# Side-chain replacements in a minibinder for a Bacillus DUF3231 family protein

Our target was a DUF3231 family protein from Bacillus.

Target sequence: MLHYGEVFDIWSYLLAAQGAIASHQVFMNHTGDEDLKKFLESLIENDINSEIEELKTLLKVNGVALPPAPPERPVASIEDIPPGARINDAEIAAAVATGLAAGLVTCSQVMG

Starting minibinder: DDDDDVKKRFALRNIKDAILVLAAVPDSPYDLLEILIEHFSANGNEEYAEIFKEIYDAAKTMDRPEFKQFLLKLTGKIDDLIAAADQ

Modelled complex:
């Protein structure tokens, strides 16, 4: 059984994880590094989706309504992105690392 | 209790995701690793804090190919812990 604080933390994490799928789809459109692109795709397909499904089950078992998910971002070529709107691989790495840190803080709070 | 098992798998999967991201990016975020170590320790999660301490030390001492292999071996250990939590 989840406590109120845990419910809020997991619900909020699930909302953010669904948003991370959309942001990683945007990152995939920006990078010219095929290894980074495949990594981001794999992270969505194999890891983020799996976490989302497990957390959805946890919330449902505890009688908690699911948060909304944002729409997926379509595939686009870097050439279709105006130069001032582009982000580079270092910016992508920093954004992914920041999201990682936020997720681990939530982990620690739920486990503590 | 079933909820405790799910929370444990949630934490272990997040740690695994962290390791996979670190293996894929070109530079290690040492400041973020220090913050995570302190945060896990402050919340009584010493076992998990030790995982990130090992990663921090490895990042400082290993070259990039060695570090990547270290991280991949560590994901295997995390997978074993996740499997044990399912039993």
């Amino acid at each position: 059984m989840l406590h109120y604080g845990e419910v809020f933390d997991i619900w909020s994490y699930l909302l953010a994880a669904q948003g991370a799928i959309a942001s990683h789809q945007v990152f995939m459109n920006h990078t010219g590094d095929e290894d980074l692109k495949k990594f981001l795709e794999s992270l969505i397909e194999n890891d983020i989706n799996s976490e989302i499904e497990e957390l959805k089950t946890l919330l449902k078992v505890n009688g908690v309504a699911l948060p909304p998910a944002p729409p997926e971002r379509p595939v686009a070529s870097i050439e279709d992105i105006p130069p001032g709107a582009r982000i580079n691989d270092a910016e992508i790495a920093a954004a992914v690392a920041t999201g990682l840190a936020a997720g681990l803080v939530t982990c620690s709070q739920v486990m503590g | 209790d079933d909820d405790d098992d799910v929370k444990k798998r949630f934490a272990l999967r997040n740690i695994k995701d962290a390791i996979l991201v670190l293996a894929a990016v070109p530079d290690s975020p040492y400041d973020l690793l220090e913050i995570l170590i302190e945060h896990f320790s402050a919340n009584g999660n010493e076992e998990y804090a030790e995982i990130f301490k090992e990663i921090y030390d490895a990042a400082k001492t290993m070259d990039r190919p060695e570090f990547k292999q270290f991280l991949l071996k560590l994901t295997g250990k995390i997978d074993d812990l996740i499997a044990a939590a399912d039993q």

Every structure here was modeled, and every binding outcome was predicted rather than measured.

## The binder's helices

The first step changed binder Ala18 to Arg, Phe40 to Leu and Asn45 to Asp. Predicted affinity decreased. These positions lay in helix 1, helix 2 and the following loop, but neither design could be placed reliably on the target, so contacts offered no explanation.

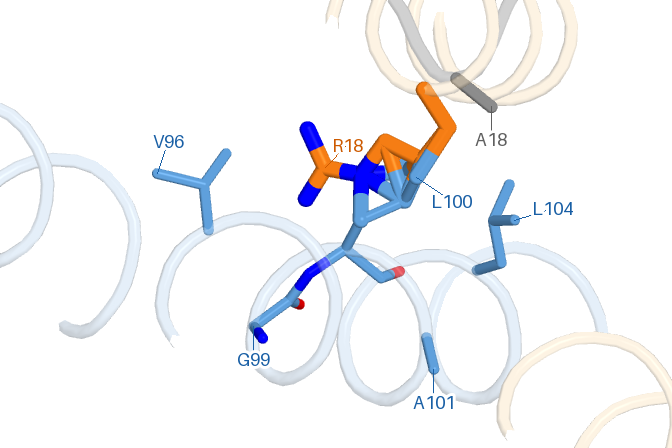
Binder Ala18 to Arg, with the old side chain gray, the new one orange, and target residues including Val96, Leu100 and Leu104 blue. Each close-up shows one of several predicted models, with close polar atoms joined by dashes; a bond that most other predictions lack is treated as absent in the text.

Next came His39 to Leu in binder helix 2, which left predicted affinity about the same. The added hydrophobic side chain did not settle the binder's placement, and the starting design remained the parent, the best design so far.

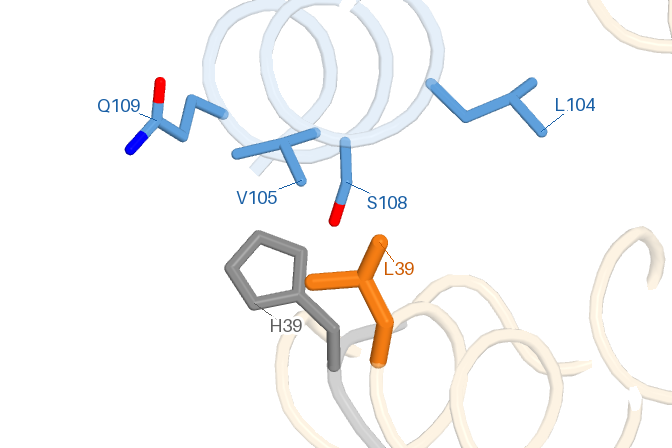
Binder His39 to Leu, with target Leu104, Val105, Ser108 and Gln109.

Changing binder Asp3 to Glu, Tyr48 to Gly and Phe52 to Tyr was predicted to impair binding. Glycine may have destabilized helix 3, though there was still no dependable complex to inspect.

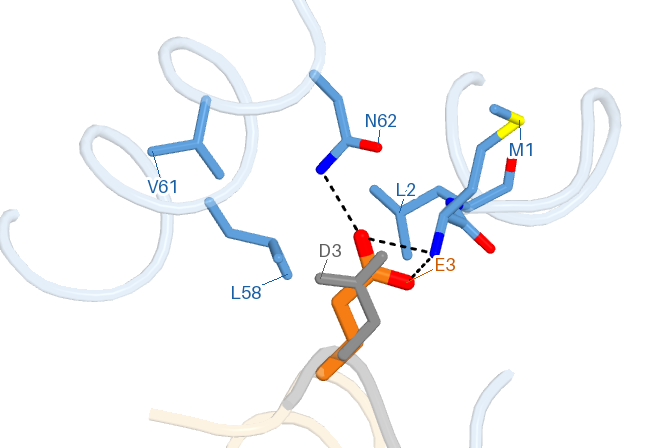
Binder Asp3 to Glu, with target Met1, Leu2 and Leu58.

Within binder helix 1, Asp3 to Glu returned alongside Arg13 to Glu and Leu20 to Trp. This set was also expected to reduce affinity. It added negative charge and bulk, but uncertain placement left the cause open.

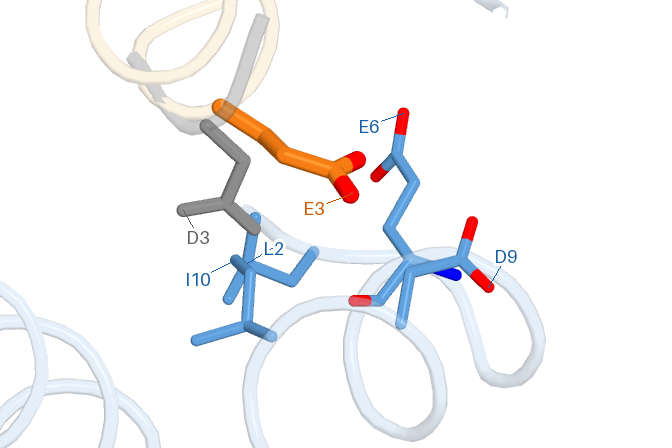
Binder Asp3 to Glu, with the parent overlaid on the new pose, beside target Leu2, Glu6, Asp9 and Ile10.

The same helix then took Ala11 to Met, Arg13 to Lys and Asp17 to Asn. Predicted affinity hardly moved. The binding mode stayed unresolved, and nothing was carried forward.

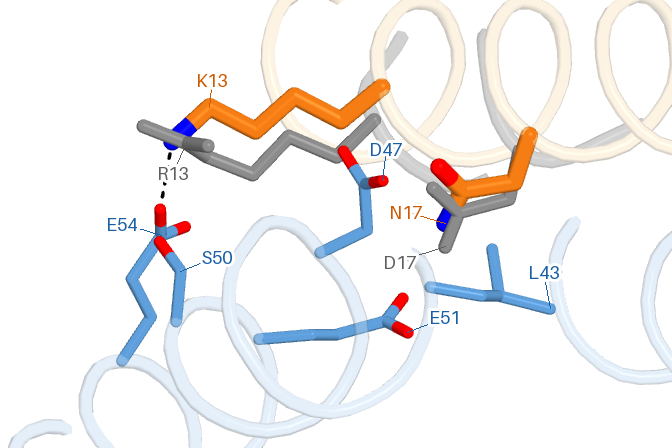
Binder Asp17 to Asn and Arg13 to Lys, with target Leu43, Asp47, Glu51 and Glu54.

## The patch around target Phe39

The next step was a single replacement in binder helix 1, Val21 to Leu. Predicted affinity increased greatly, and this design became the parent. For the first time the modeled complex was well defined, with Leu21 nestled against target Phe39, Ala93, Val96 and Ala97. Why might one extra carbon matter so much? Leucine reaches farther than valine and is more comfortable in a helix, so it plausibly filled this nonpolar patch while steadying the binder's backbone.

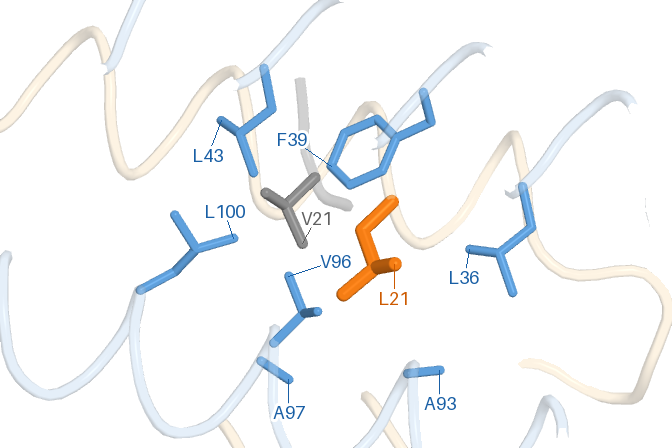
Binder Val21 to Leu, with target Phe39, Ala93, Val96 and Ala97.

On that parent came Asp3 to Arg, Leu20 to Phe and Leu21 to Tyr. Together they were predicted to impair binding severely. Binder Arg3 traded target Leu2 and Glu6 for Met1, while Phe20 still met target Phe39. Binder Tyr21 kept leucine's partners, reached target Leu100 and hydrogen-bonded to the backbone of target Ala93. However, the whole binder shifted. The ring may have been too large for the patch, although we could not separate its effect from the others.

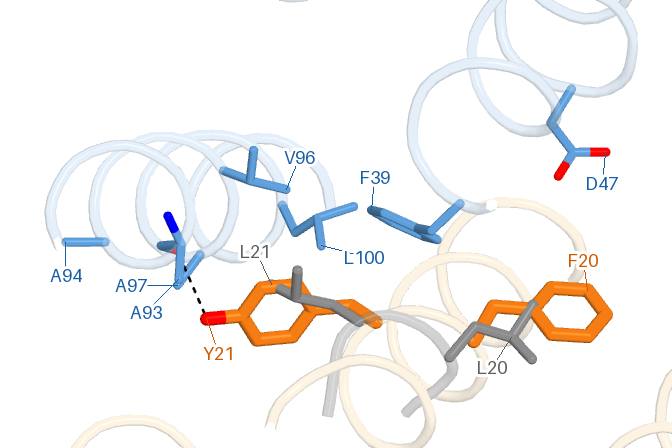
Binder Leu21 to Tyr and Leu20 to Phe, with target Phe39, Ala93, Val96 and Leu100.

Another step combined binder Lys7 to Ala, Phe10 to Leu and Leu21 to Ile. Predicted affinity decreased sharply. Position 7 lost its salt bridge to target Asp9, position 10 exchanged target Glu54 for Cys107, and position 21 no longer reached target Ala97. Isoleucine, like valine, branches next to the backbone, so leucine's shape may have mattered, but the replacement was not tested alone.

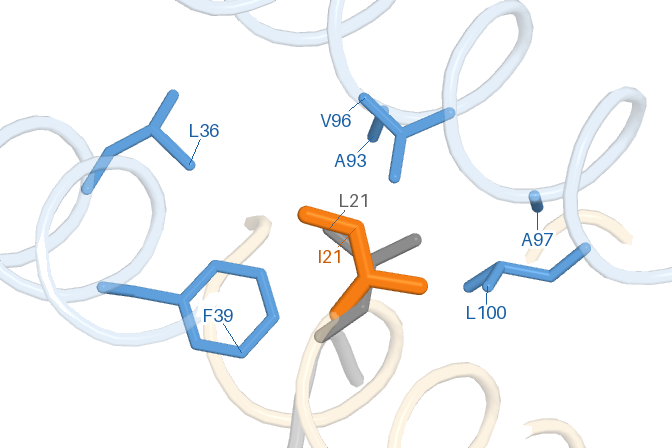
Binder Leu21 to Ile, with target Phe39, Ala93, Val96 and Ala97.

## Along the target helix from Thr98 to Met111

Binder Lys7 to Leu, Phe10 to Met and His39 to Ile came next. They were expected to enhance affinity, and all three entered the parent. Leu7 gave up the salt bridge and lay against target Val110 and Met111. Met10 retained target Tyr13 and Leu55 and added Cys107, leaving the acidic Glu51 and Glu54. Ile39 met target Thr98 as well as Ala101. A better match between nonpolar surfaces was a reasonable reading, though binder Asp3 also moved away from the like-charged target Glu6. Notice that the salt bridge at position 7 proved dispensable here.

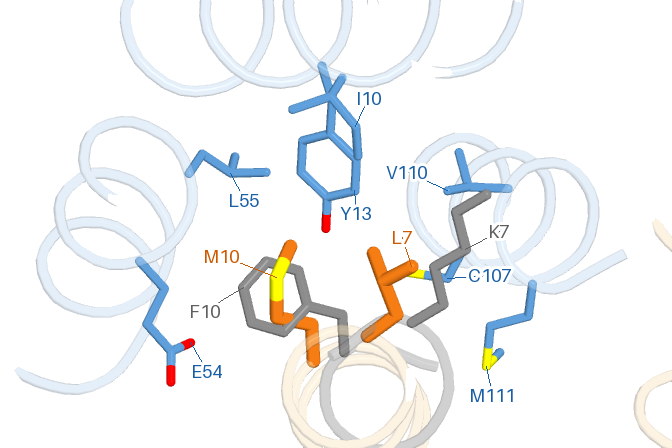
Binder Phe10 to Met and Lys7 to Leu, with target Tyr13, Leu55, Cys107, Val110 and Met111.

The following step changed binder Asp17 to Val, Asn43 to Val and Tyr48 to Val, with a large decrease in predicted affinity. The valines kept their predecessors' neighbors, and Val17 even removed a like-charge pairing with target Asp47. A hydrogen bond from binder Asn45 to target Ser108 disappeared, but that seemed only a partial explanation. Three valines may also have strained the helices.

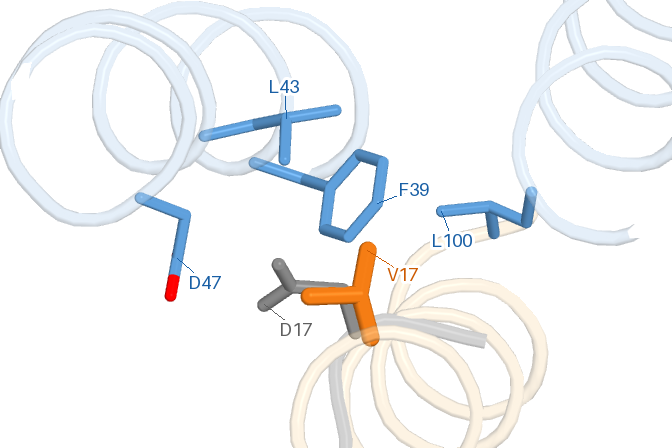
Binder Asp17 to Val, with target Phe39, Leu43, Asp47 and Leu100.

With binder Arg13 to Lys, Ile15 to Leu and Phe40 to Tyr, predicted affinity was essentially unchanged, and the parent stayed. Leu15 still touched target Leu104, and Tyr40 still covered target Ala101, Leu104 and Val105. Lys13 lost arginine's salt bridge to target Glu54, suggesting that this pairing contributed little or was compensated for.

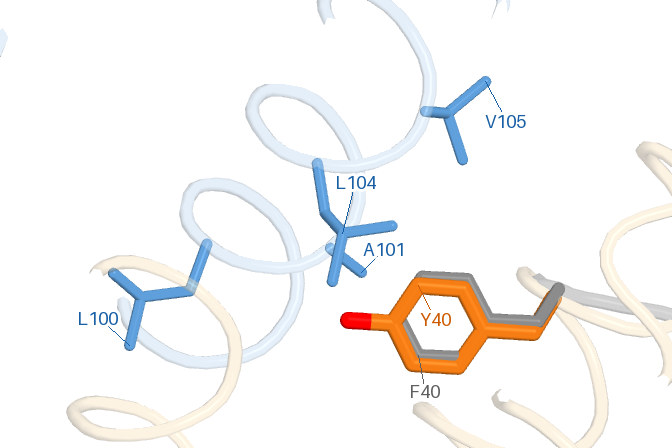
Binder Phe40 to Tyr, with target Leu100, Ala101, Leu104 and Val105.

What about binder Ala11 to Tyr, Ala24 to Asn and Ile39 to Tyr? That combination was expected to reduce affinity greatly. Tyr11 exchanged target Cys107 for Leu104 and Met111, and Tyr39 extended its reach to target Ala102 and Val105. Asn24 put a polar group against target Phe39. Broader contact was no guarantee of a better prediction: the rings may have crowded the helices, or the amide may have been costly to bury.

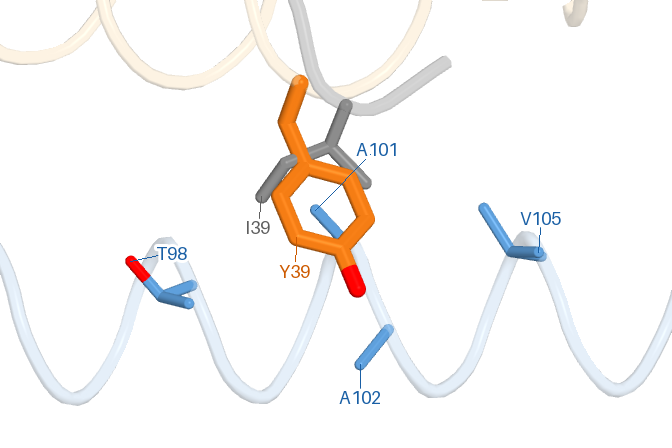
Binder Ile39 to Tyr, with target Thr98, Ala101, Ala102 and Val105.

## Binder helix 1 and the edges of the interface

Then came binder Asp3 to Leu, Ala11 to Met and Ser28 to Asn. These were predicted to improve binding and were carried forward together. Where Asp3 had touched target Leu58, Leu3 lay against target Leu2, Glu6 and Ile10, a spot that an uncharged side chain could occupy without repulsion. Met11 kept target Cys107 and added Leu104 and Ser108. Loop position 28 made no lasting contact either way, so the two hydrophobic replacements were the likelier contributors. Recall that Met11 had appeared earlier without a gain, so any benefit probably depended on the rest of the design.

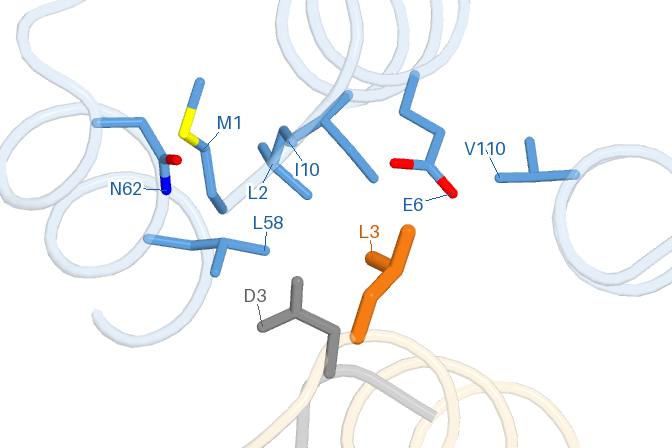
Binder Asp3 to Leu, with target Leu2, Glu6, Ile10 and Leu58.

The new parent received Asp4 to Asn, Arg13 to Lys and Leu33 to Ala. Predicted affinity decreased. Position 4 only grazed target Met111 before and after, position 13 stayed loosely near target Asp47, Ser50 and Glu51, and position 33 had no persistent target partner. These contacts explained little, but shortening Leu33 perhaps weakened the binder's own packing.

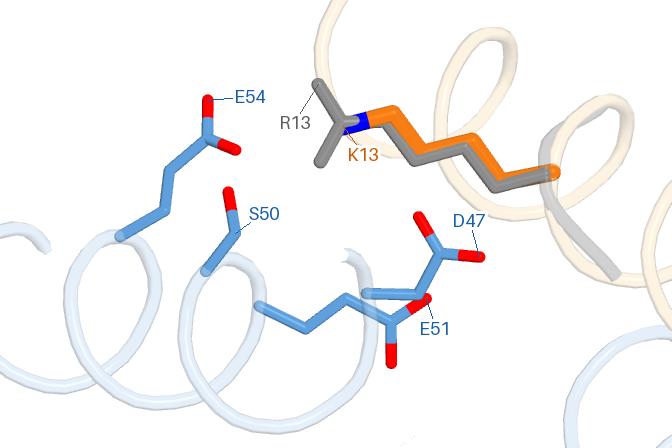
Binder Arg13 to Lys, with target Asp47, Ser50, Glu51 and Glu54.

Binder Asp17 to Asn, now on its own, made no appreciable difference to predicted affinity and was not kept. The amide stayed against target Leu43 and Leu100 while losing the close approach to Asp47. Removing that apparent repulsion brought no net benefit.

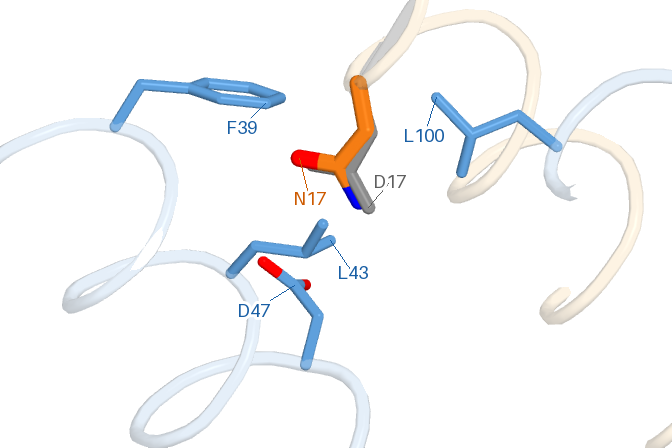
Binder Asp17 to Asn, with target Phe39, Leu43, Asp47 and Leu100.

A further step made binder Val6 to Leu, Val25 to Met and Leu36 to Val. It was predicted to impair binding substantially. Position 6 went from brushing target Leu55 to resting on Glu54. From the loop, Met25 reached target Ala93 and Ala97, while position 36 in helix 2 left target Ala97 for Ala101. Binder Leu7 and Lys8 also lost contact with target Cys107 and Met111, respectively. Rearranged packing around target Ala97 may have disturbed the wider fit, though no replacement was isolated.

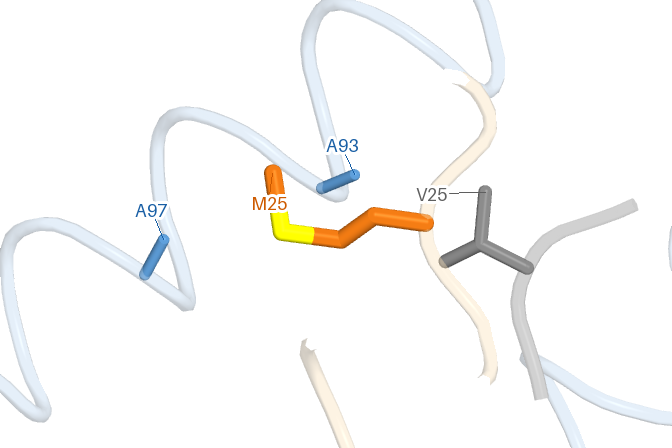
Binder Val25 to Met, with target Ala93 and Ala97.

For binder Asp17 to Gln, predicted affinity held roughly level, so the parent stood. Glutamine preserved the contacts with target Leu43, Asp47 and Leu100 without carrying a charge. Like asparagine, it suggested that the charge here was not limiting.

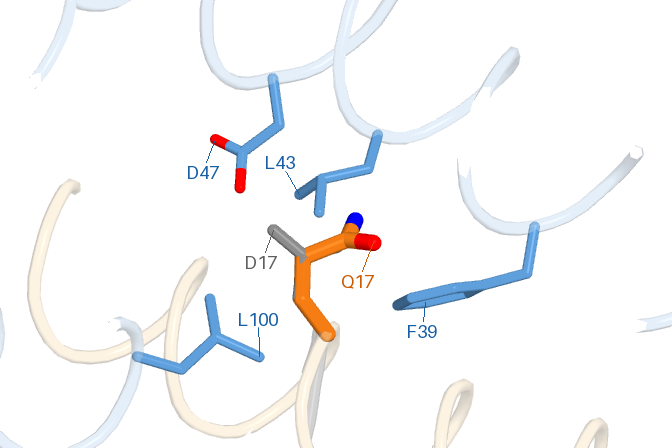
Binder Asp17 to Gln, with target Phe39, Leu43, Asp47 and Leu100.

Changing binder Leu3 to Ile, Lys8 to Asn and Pro26 to Ala was expected to leave affinity much as it was. Ile3 met the same target Leu2, Glu6 and Ile10. Asn8 only skimmed target Met111, which lysine had contacted more fully, and loop position 26 remained without a steady partner. These peripheral positions seemed tolerant.

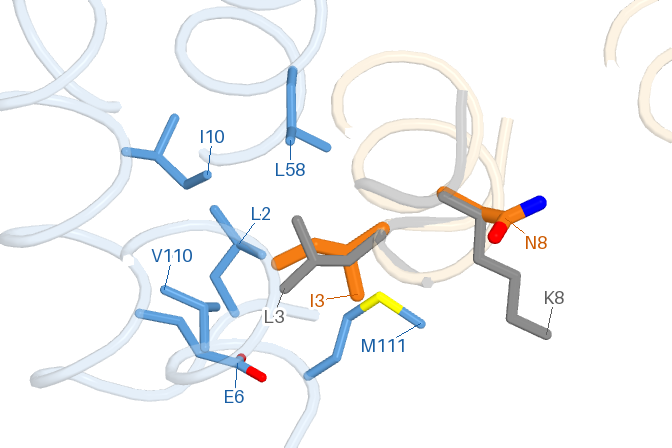
Binder Leu3 to Ile and Lys8 to Asn, with target Leu2, Glu6, Ile10 and Met111.

## The interface as a whole

The best design carried Asp3 to Leu, Lys7 to Leu, Phe10 to Met, Ala11 to Met, Val21 to Leu, Ser28 to Asn and His39 to Ile. Its interface was confidently modeled, and its predicted affinity was far above that of the start.

Final minibinder: DDLDDVLKRMMLRNIKDAILLLAAVPDNPYDLLEILIEIFSANGNEEYAEIFKEIYDAAKTMDRPEFKQFLLKLTGKIDDLIAAADQ

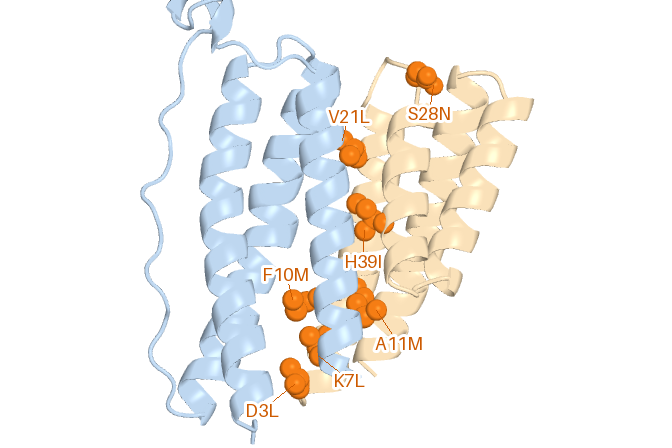
The final complex, with the target pale blue, the binder pale orange and the side chains that differ from the start as orange spheres.

So what did this target want? Above all, the predictions favored leucine at binder position 21, against target Phe39, Ala93, Val96 and Ala97. That was the only gain traced to a single replacement. In combination, they also favored nonaromatic hydrophobic side chains along binder helix 1: leucine or isoleucine at 3 by target Leu2 and Ile10, leucine at 7 by target Val110 and Met111, and methionines at 10 and 11 around target Cys107.

On binder helix 2, the favored design set Leu36, Ile39 and Phe40 along the target stretch from Ala97 to Leu104, with tyrosine apparently tolerated at 40. It also had hydrogen bonds from binder Asn14 to the target Leu100 backbone and from binder Asn45 to target Ser108. Binder Arg9 and Lys68 formed salt bridges with target Glu54 and Asp35, although none of these polar links was tested alone.

The predictions disfavored combinations that put tyrosine at binder positions 11, 21 or 39, placed isoleucine at 21, shortened Leu33 or Leu36, or introduced several helical valines. Swapping binder Asp17 for an amide gained nothing. Overall, they favored well-fitted nonpolar side chains over added bulk.